User: The target is a bacterial rhodanese-like domain-containing protein.

Target sequence: MKELSLEDILRQKTREFLASQLKISAPEFYRAWKEGKAIILDVRSREEANIVKIVPAIHIPLNELPDRWGELPKDKLIAVFCPGKIRAGLAYAFLKTKGFEKVRVLNASLEDLANLERP

Starting nanobody, with each chain numbered sequentially: EVQLVESGGGVVQPGGSLRLSCAASGFIMKRYRMSWVRQAPGKGPEWVSSIEGPIAILLYADSVKGRFTISRDNSKNTLYLQMNSLRPEDTALYYCAKEKPHRPGEIEYSSQGTLVTVSS

The two are predicted to dock like this:
Amino acid sequence: MKELSLEDILRQKTREFLASQLKISAPEFYRAWKEGKAIILDVRSREEANIVKIVPAIHIPLNELPDRWGELPKDKLIAVFCPGKIRAGLAYAFLKTKGFEKVRVLNASLEDLANLERP
Amino acid sequence: EVQLVESGGGVVQPGGSLRLSCAASGFIMKRYRMSWVRQAPGKGPEWVSSIEGPIAILLYADSVKGRFTISRDNSKNTLYLQMNSLRPEDTALYYCAKEKPHRPGEIEYSSQGTLVTVSS
Repeated sequence: MKELSLEDILRQKTREFLASQLKISAPEFYRAWKEGKAIILDVRSREEANIVKIVPAIHIPLNELPDRWGELPKDKLIAVFCPGKIRAGLAYAFLKTKGFEKVRVLNASLEDLANLERP
Repeated sequence: EVQLVESGGGVVQPGGSLRLSCAASGFIMKRYRMSWVRQAPGKGPEWVSSIEGPIAILLYADSVKGRFTISRDNSKNTLYLQMNSLRPEDTALYYCAKEKPHRPGEIEYSSQGTLVTVSS
């Protein structure tokens, strides 16, 4: 069976793509994460991750993802993180070509994540 | 009432390891930014590392990254600092701190401190 190309992903019906919204909010992610149904994939560089680390995240810099995507669970929602969303969007498309059905761009800053449950 | 009680300091040779603990009561630690701060003899306080939020976001000073690991046990409401590859310049009084919830960088409460001495 042929793997999906980037072109195949881009050709997906606009309605389905828009309906999924591509993104997941910090509160929605957090609810799924507490239930063991979601993980964060941090695609920031090693330099960025050495300065600020997200403990539960699987850290795979974007340029290493083509060689390391096999480390990712296929049975969980993968919420992809980077500060500006662009690298996360690229990772999203790449993982879709590898058959990951539950992938979203984490629409949250580090501050949003830090403020979860804060009074 | 908020209390922070630290332990784990001592004397160690260069290259050695120590683990500091900071037990908290009176608040739920995972909801706040918690920090380790050190003060070397004759110097002002130096921020070492922080852990913030229920997801646990970690930050490290350049001087300690790769050697120190901050962590937290939510069930014990306890903060830790694992210090590896210790150097003489790590010698300091180490204390843990709870930062104000909406004023990043401002300490609301701190422990009294535990002395770490790294010498031959």

Reply: Every structure and binding effect here is predicted by computer rather than measured.

User: Does p.Glu52Phe reduce the binder's affinity for the target?

Reply: Yes, it is predicted to reduce it. The binder's Glu52 rests against target Ala114 and forms a salt bridge with target Arg118. With phenylalanine, no reliable bound structure emerges. An uncharged ring cannot replace that salt bridge, which may account for the loss. The starting design remains the running best.

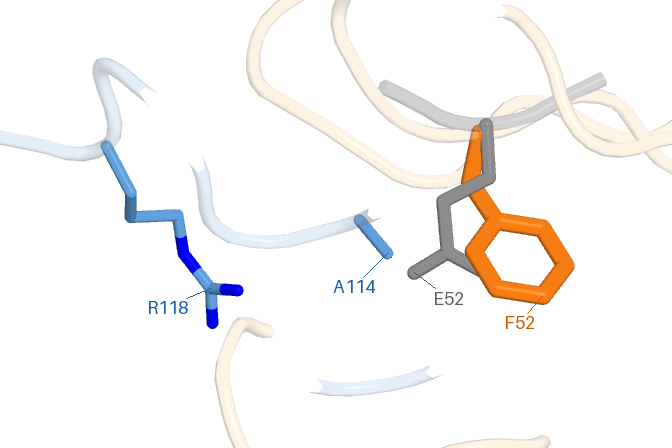
The p.Glu52Phe site, with the old side chain in gray, the new one in orange, and target Ala114 and Arg118 in blue. Only one of the repeated predictions is pictured each time, with dashes for its possible hydrogen bonds; the discussion ignores those that don't recur across predictions.

User: Is p.Ala56Ile harmful or helpful?

Reply: Harmful, by the prediction. The binder's Ala56 lies against target Val55, and their backbones share a hydrogen bond. The isoleucine variant cannot be placed on the target with confidence. Where two backbones approach this closely, a branched side chain may be hard to accommodate.

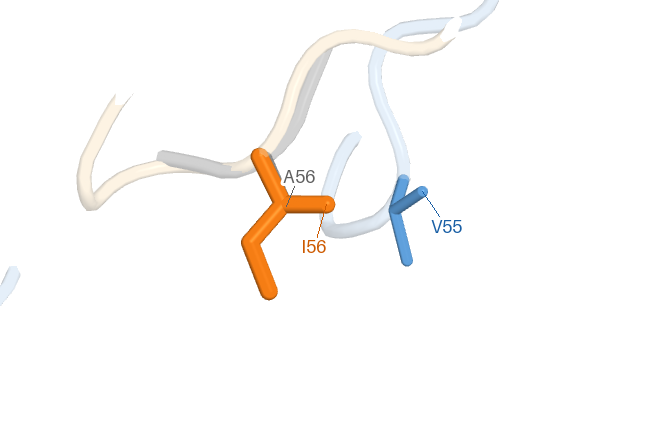
Substitution p.Ala56Ile beside target Val55.

User: With p.Ile55Val, would the binder hold onto the target more firmly?

Reply: No, less firmly, as modelled. The binder's Ile55 sits in a hydrophobic patch formed by target Tyr30, Trp33, Pro56 and Leu116. Valine is one carbon smaller and may fill it less well, though the variant yields no dependable complex to confirm that.

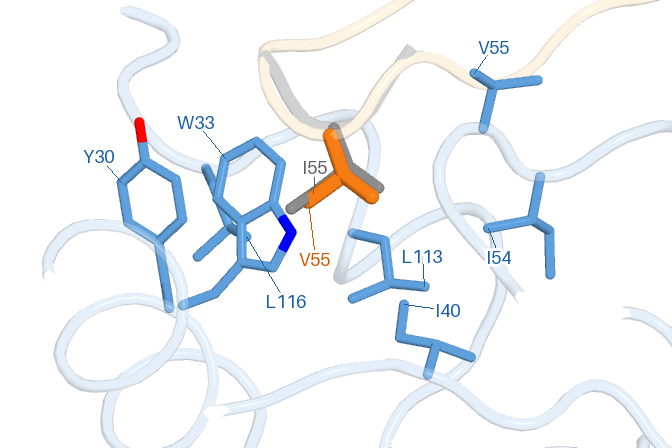
Substitution p.Ile55Val among target residues including Tyr30, Trp33, Leu113 and Leu116.

User: Should I expect p.Ala56Tyr to leave binding intact, or change it?

Reply: Expect a change for the worse. Alanine allows backbone pairing with target Val55, whereas tyrosine leaves the binder's placement uncertain. Both a branched and an aromatic replacement fall behind, suggesting that space is limited here.

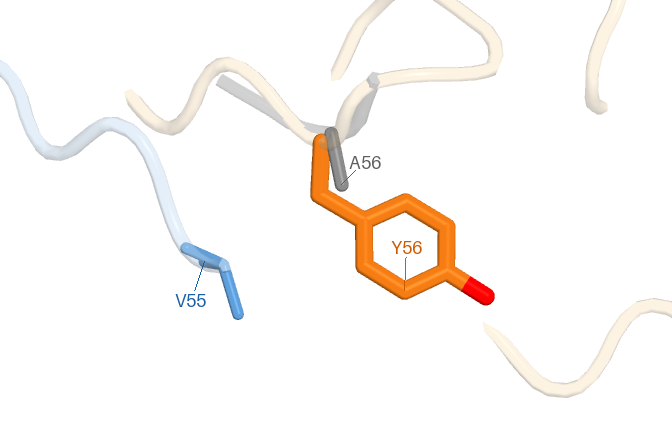
Substitution p.Ala56Tyr next to target Val55.

User: With p.Tyr32Ala, does the binder become less sticky toward the target?

Reply: Yes, less sticky in the prediction. The binder's Tyr32 leans on Pro119, the target's last residue, and the alanine variant has no trustworthy bound arrangement. Aromatic rings pack well against proline, and a methyl group probably cannot supply the same surface.

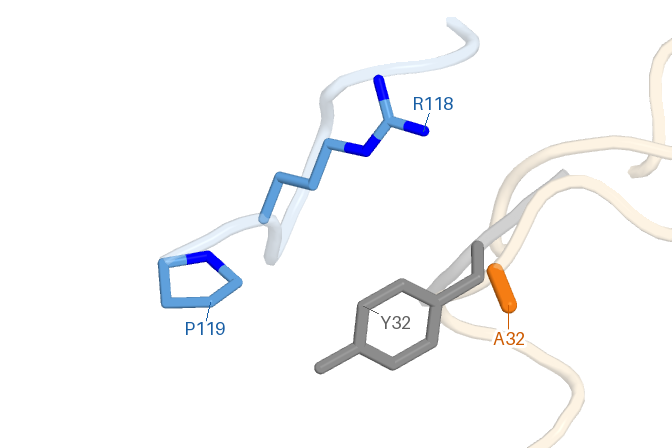
Substitution p.Tyr32Ala with target Arg118 and Pro119.

User: Rate p.Ile55Phe as positive, negative, or null for affinity.

Reply: Negative, according to the prediction. Isoleucine nestles among target Tyr30, Trp33, Pro56 and Leu116, but phenylalanine gives no convincing complex. Both are hydrophobic, so the patch seems sensitive to size and shape as well.

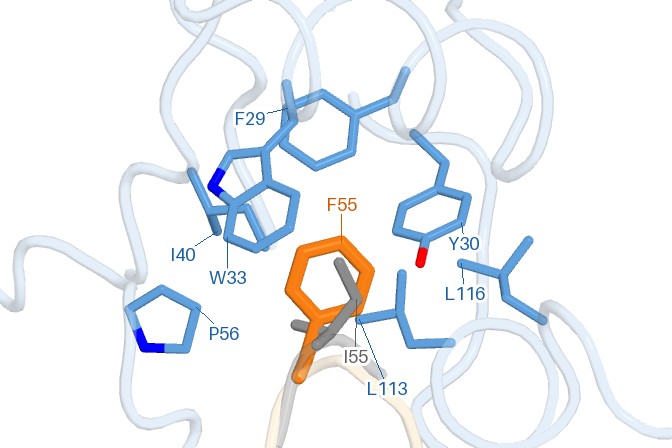
Substitution p.Ile55Phe amid target residues including Phe29, Tyr30, Trp33, Pro56 and Leu116.

User: Does p.Pro101Glu reduce affinity?

Reply: Yes, computed affinity drops. Pro101, in the binder's third binding loop, only grazes target Arg118. Glutamate might in principle pair with that arginine, but the variant's binding geometry is unresolved. The contacts offer little explanation; perhaps proline's rigidity helps shape the loop.

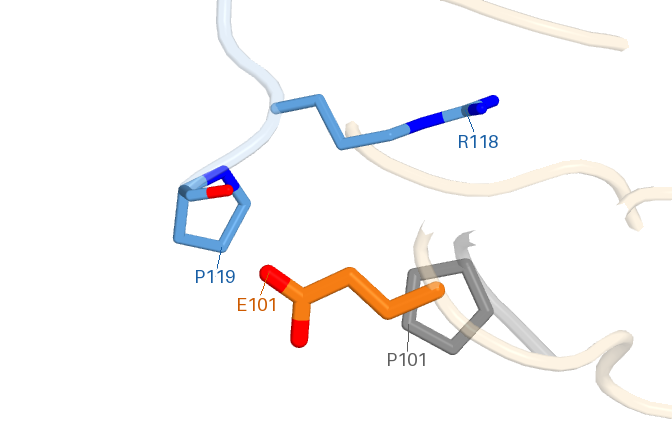
Substitution p.Pro101Glu near target Arg118 and Pro119.

User: Is p.Lys30Tyr harmful or helpful?

Reply: Helpful, the prediction suggests. Lys30, in the binder's first binding loop, forms a salt bridge with target Glu117. Tyrosine instead hydrogen-bonds to that glutamate and packs against it. Keeping a polar link while adding contact surface may outweigh the lost charge pair. This variant becomes the running best.

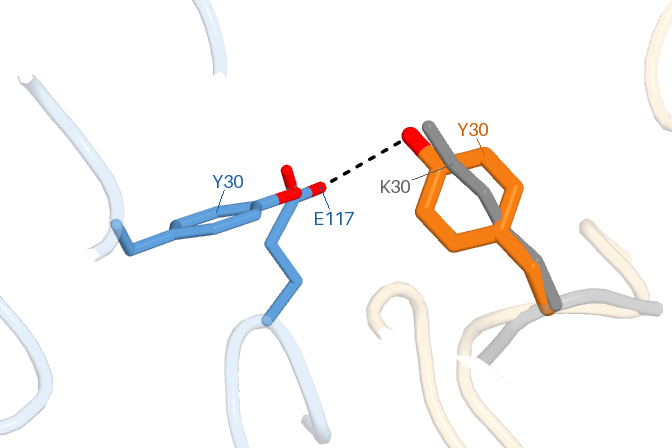
Binder substitution p.Lys30Tyr with the target's Glu117 and its own Tyr30.

User: Would adding p.Arg33Trp make the binder hold on more firmly?

Reply: No, the predicted hold is less firm. The binder's Arg33 only brushes target Arg118. Tryptophan lies against target Ala114 and Arg118 and hydrogen-bonds to Asn115 and the Ala114 backbone. Binder Ile57 also gains contact with target Ile54, and binder Lys100 a backbone hydrogen bond to Arg118.

However, binder Tyr30 and Arg31 lose their hydrogen bonds to target Glu117 and Arg118, respectively, and binder Glu52 comes away from Ala114. The bulky ring seems to disrupt more than it repays, so Arg33 stays.

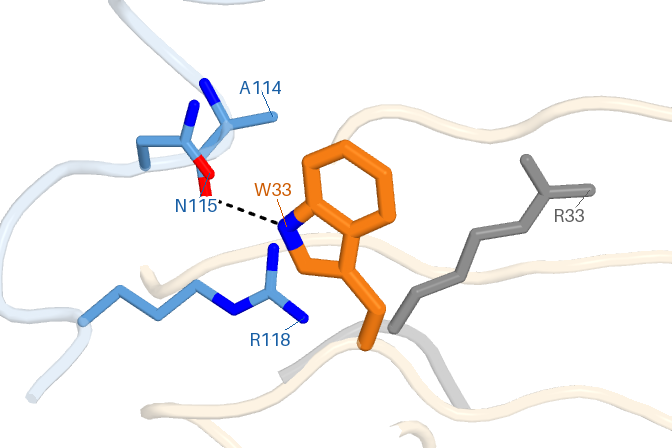
Substitution p.Arg33Trp alongside target Ala114, Asn115 and Arg118.

User: Should I expect p.Ile55Leu to leave binding intact, or change it?

Reply: Expect a large change for the better. Leucine keeps isoleucine's contacts with target Trp33, Pro56 and Leu116, gives up target Tyr30, and reaches target Phe29 and Leu113. The two side chains are isomers, but leucine branches one carbon farther from the backbone, which plausibly matches this hydrophobic pocket better. The running best now carries p.Lys30Tyr and p.Ile55Leu.

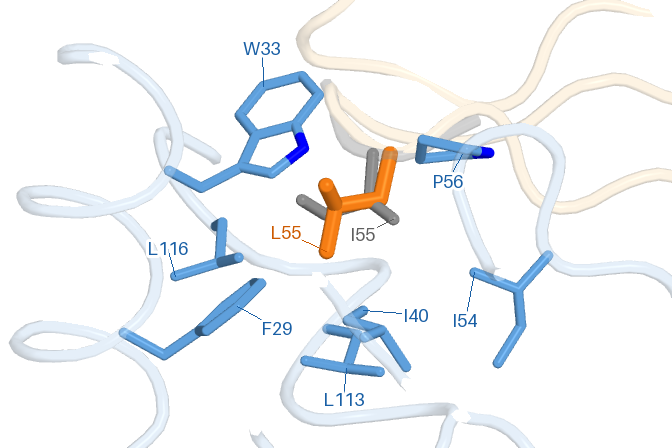
Substitution p.Ile55Leu among target residues including Phe29, Trp33, Pro56, Leu113 and Leu116.

User: Does the p.His102Phe variant become less sticky?

Reply: Yes, it is modelled as less sticky. In the running best, binder His102 makes only glancing contact with target Pro119. Phenylalanine settles against target Asn115 and Arg118, but neighboring binder Pro101 loses its backbone hydrogen bond to Arg118. The new packing may draw the loop out of a better position.

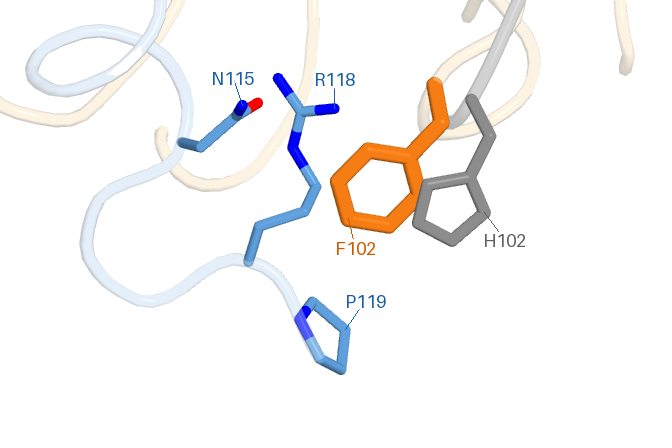
Substitution p.His102Phe with target Asn115, Arg118 and Pro119.

User: Rate p.Leu58Trp as positive, negative, or null.

Reply: Strongly negative for predicted affinity. The binder's Leu58 pairs backbone to backbone with target Lys53 and rests on target Lys53 and Val55. Tryptophan keeps all of this, and binder Glu52 even gains packing against target Arg118. The contacts do not explain so large a drop.

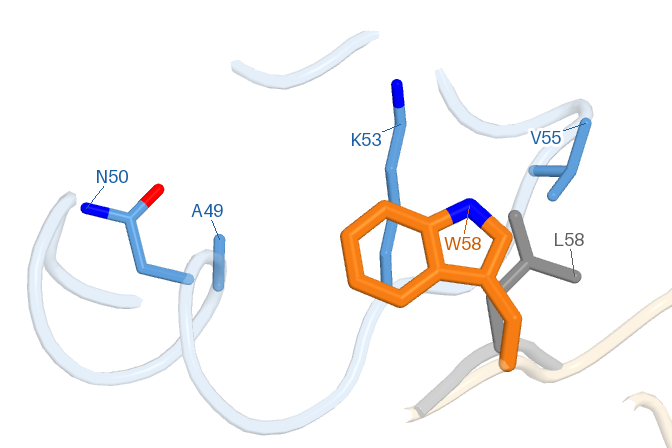
Substitution p.Leu58Trp near target Ala49, Asn50, Lys53 and Val55.

User: Does p.Glu52Lys reduce the binder's affinity?

Reply: Yes, it is expected to. Lysine still touches target Ala114, but the salt bridge to target Arg118 disappears, as does binder Arg31's backbone hydrogen bond to that arginine. Binder Ile57 also trades target Leu110 and Leu113 for Ile54. Since phenylalanine fares poorly here too, a negative charge facing Arg118 probably matters.

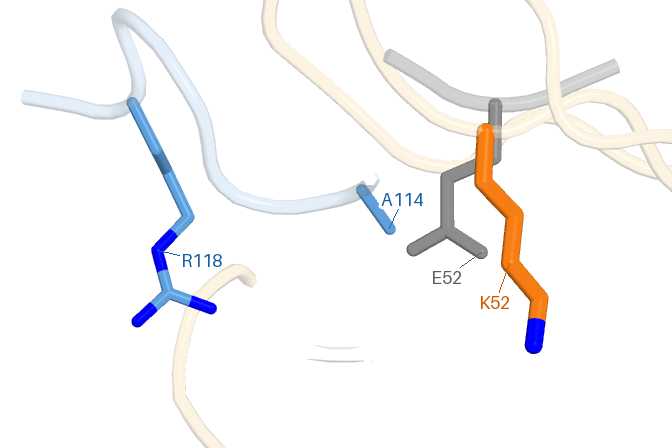
Substitution p.Glu52Lys beside target Ala114 and Arg118.

User: Is p.Leu55Phe harmful or helpful?

Reply: Harmful, as computed. Phenylalanine retains all of leucine's partners and adds target Tyr30 and Ile40, while binder Glu52 and Pro101 gain packing against target Arg118. But the backbone hydrogen bond with target Val55 shifts from binder Ala56 to Phe55, binder Ile57 loses target Leu113, and Pro101 loses its backbone bond to Arg118. The ring seems to fit only by displacing its neighbors, so leucine stays.

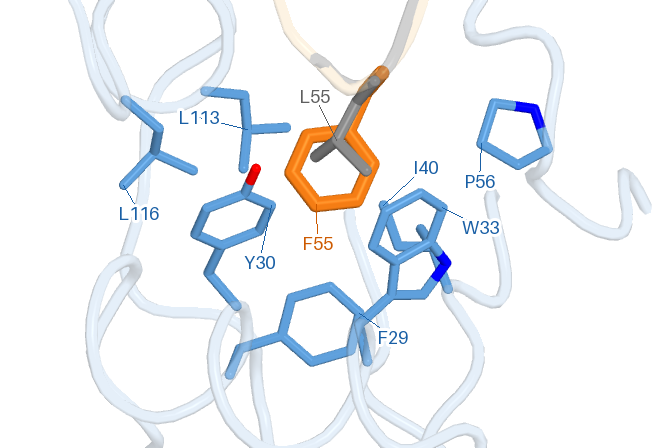
Substitution p.Leu55Phe surrounded by target Phe29, Tyr30, Trp33, Ile40, Pro56, Leu113 and Leu116.

User: With p.Pro101Asp, would the binder grip more firmly?

Reply: No, less firmly in the prediction. In the running best, binder Pro101 makes a backbone hydrogen bond to target Arg118. Aspartate scarcely reaches that arginine, and binder Arg31 loses its packing against target Pro119. Both acidic replacements fall short, consistent with proline holding the loop in a useful shape.

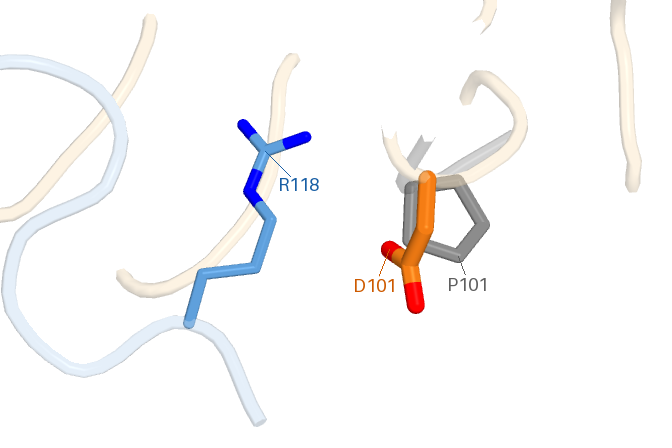
Substitution p.Pro101Asp next to target Arg118.

User: Should p.His102Val leave binding intact, or change it?

Reply: It is predicted to change it for the worse. The binder's His102 just skims target Pro119, and valine makes no lasting contact with the target. So small a difference hardly explains the result, though an effect on loop shape is possible.

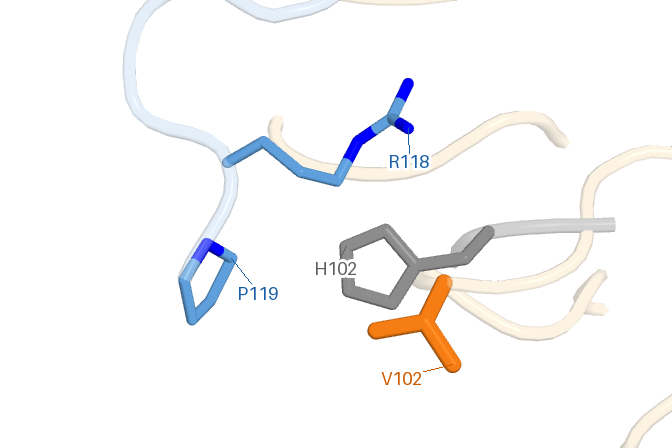
Substitution p.His102Val near target Arg118 and Pro119.

User: With p.Ile57Leu, does the binder become less sticky?

Reply: No, it is predicted to become stickier. The binder's Ile57 touches target Leu110, Leu113 and Ala114. Leucine keeps Leu110 and Ala114 and exchanges Leu113 for target Val52. Binder Lys65 also gains a hydrogen bond to the backbone of target Asn50, and binder Pro101 gains packing against target Arg118. Leucine may better span the gap between the target's helix and the loop bearing Val52. This variant becomes the running best.

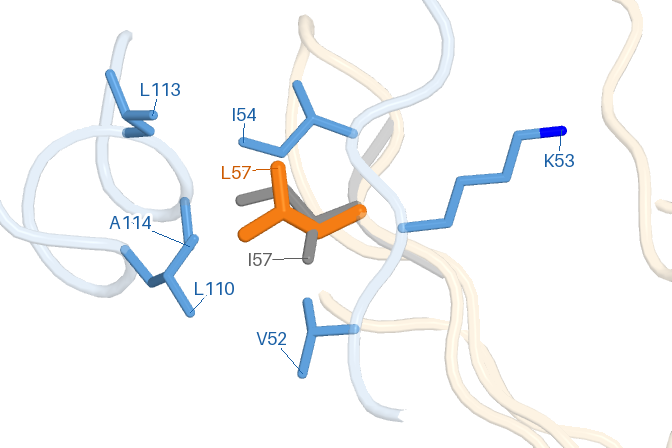
Substitution p.Ile57Leu with target Val52, Lys53, Ile54, Leu110, Leu113 and Ala114.

User: Which design ranks highest overall?

Reply: The one combining p.Lys30Tyr, p.Ile55Leu and p.Ile57Leu. Its predicted binding is far better than the starting design's, and its interface is modelled with confidence.

Its sequence: EVQLVESGGGVVQPGGSLRLSCAASGFIMYRYRMSWVRQAPGKGPEWVSSIEGPLALLLYADSVKGRFTISRDNSKNTLYLQMNSLRPEDTALYYCAKEKPHRPGEIEYSSQGTLVTVSS

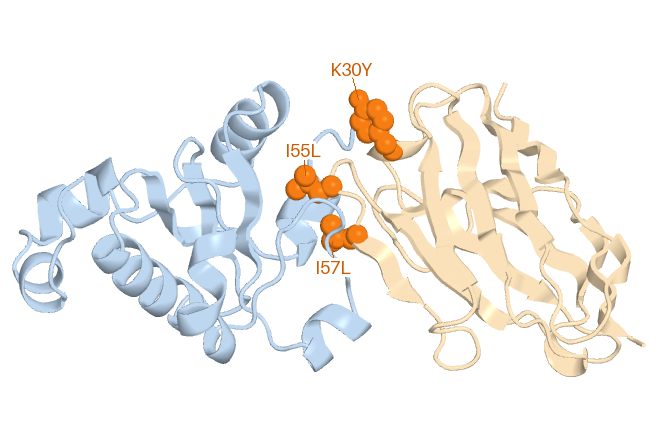
The whole final complex, with the target in pale blue, the binder in pale orange, and side chains that differ from the start as orange spheres.

User: What does this target want from a binder?

Reply: The predictions favor a closely fitted hydrophobic stretch at binder positions 54 to 59. Leucine is preferred at 55, against target Trp33, Pro56, Leu113 and Leu116, and at 57, between target Val52, Leu110 and Ala114. The binder's small Ala56 and its Leu58 pair their backbones with target Val55 and Lys53, while binder Pro54 and Leu59 add packing at either end.

At the target's tail, they favor binder Tyr30 and Arg31 against Glu117, an acidic binder Glu52 facing Arg118, and the ring of binder Tyr32 on Pro119. The binder's Arg33, Pro101 and His102 outrank the replacements tried, despite modest contacts.

They argue against bulk at binder position 56, tryptophan at 33 or 58, valine or phenylalanine at 55, and removing or reversing the charge at 52. Large aromatic residues can add contacts and still lower predicted affinity, so the favored side chains are those that fit while preserving the backbone pairing and the salt bridge to target Arg118.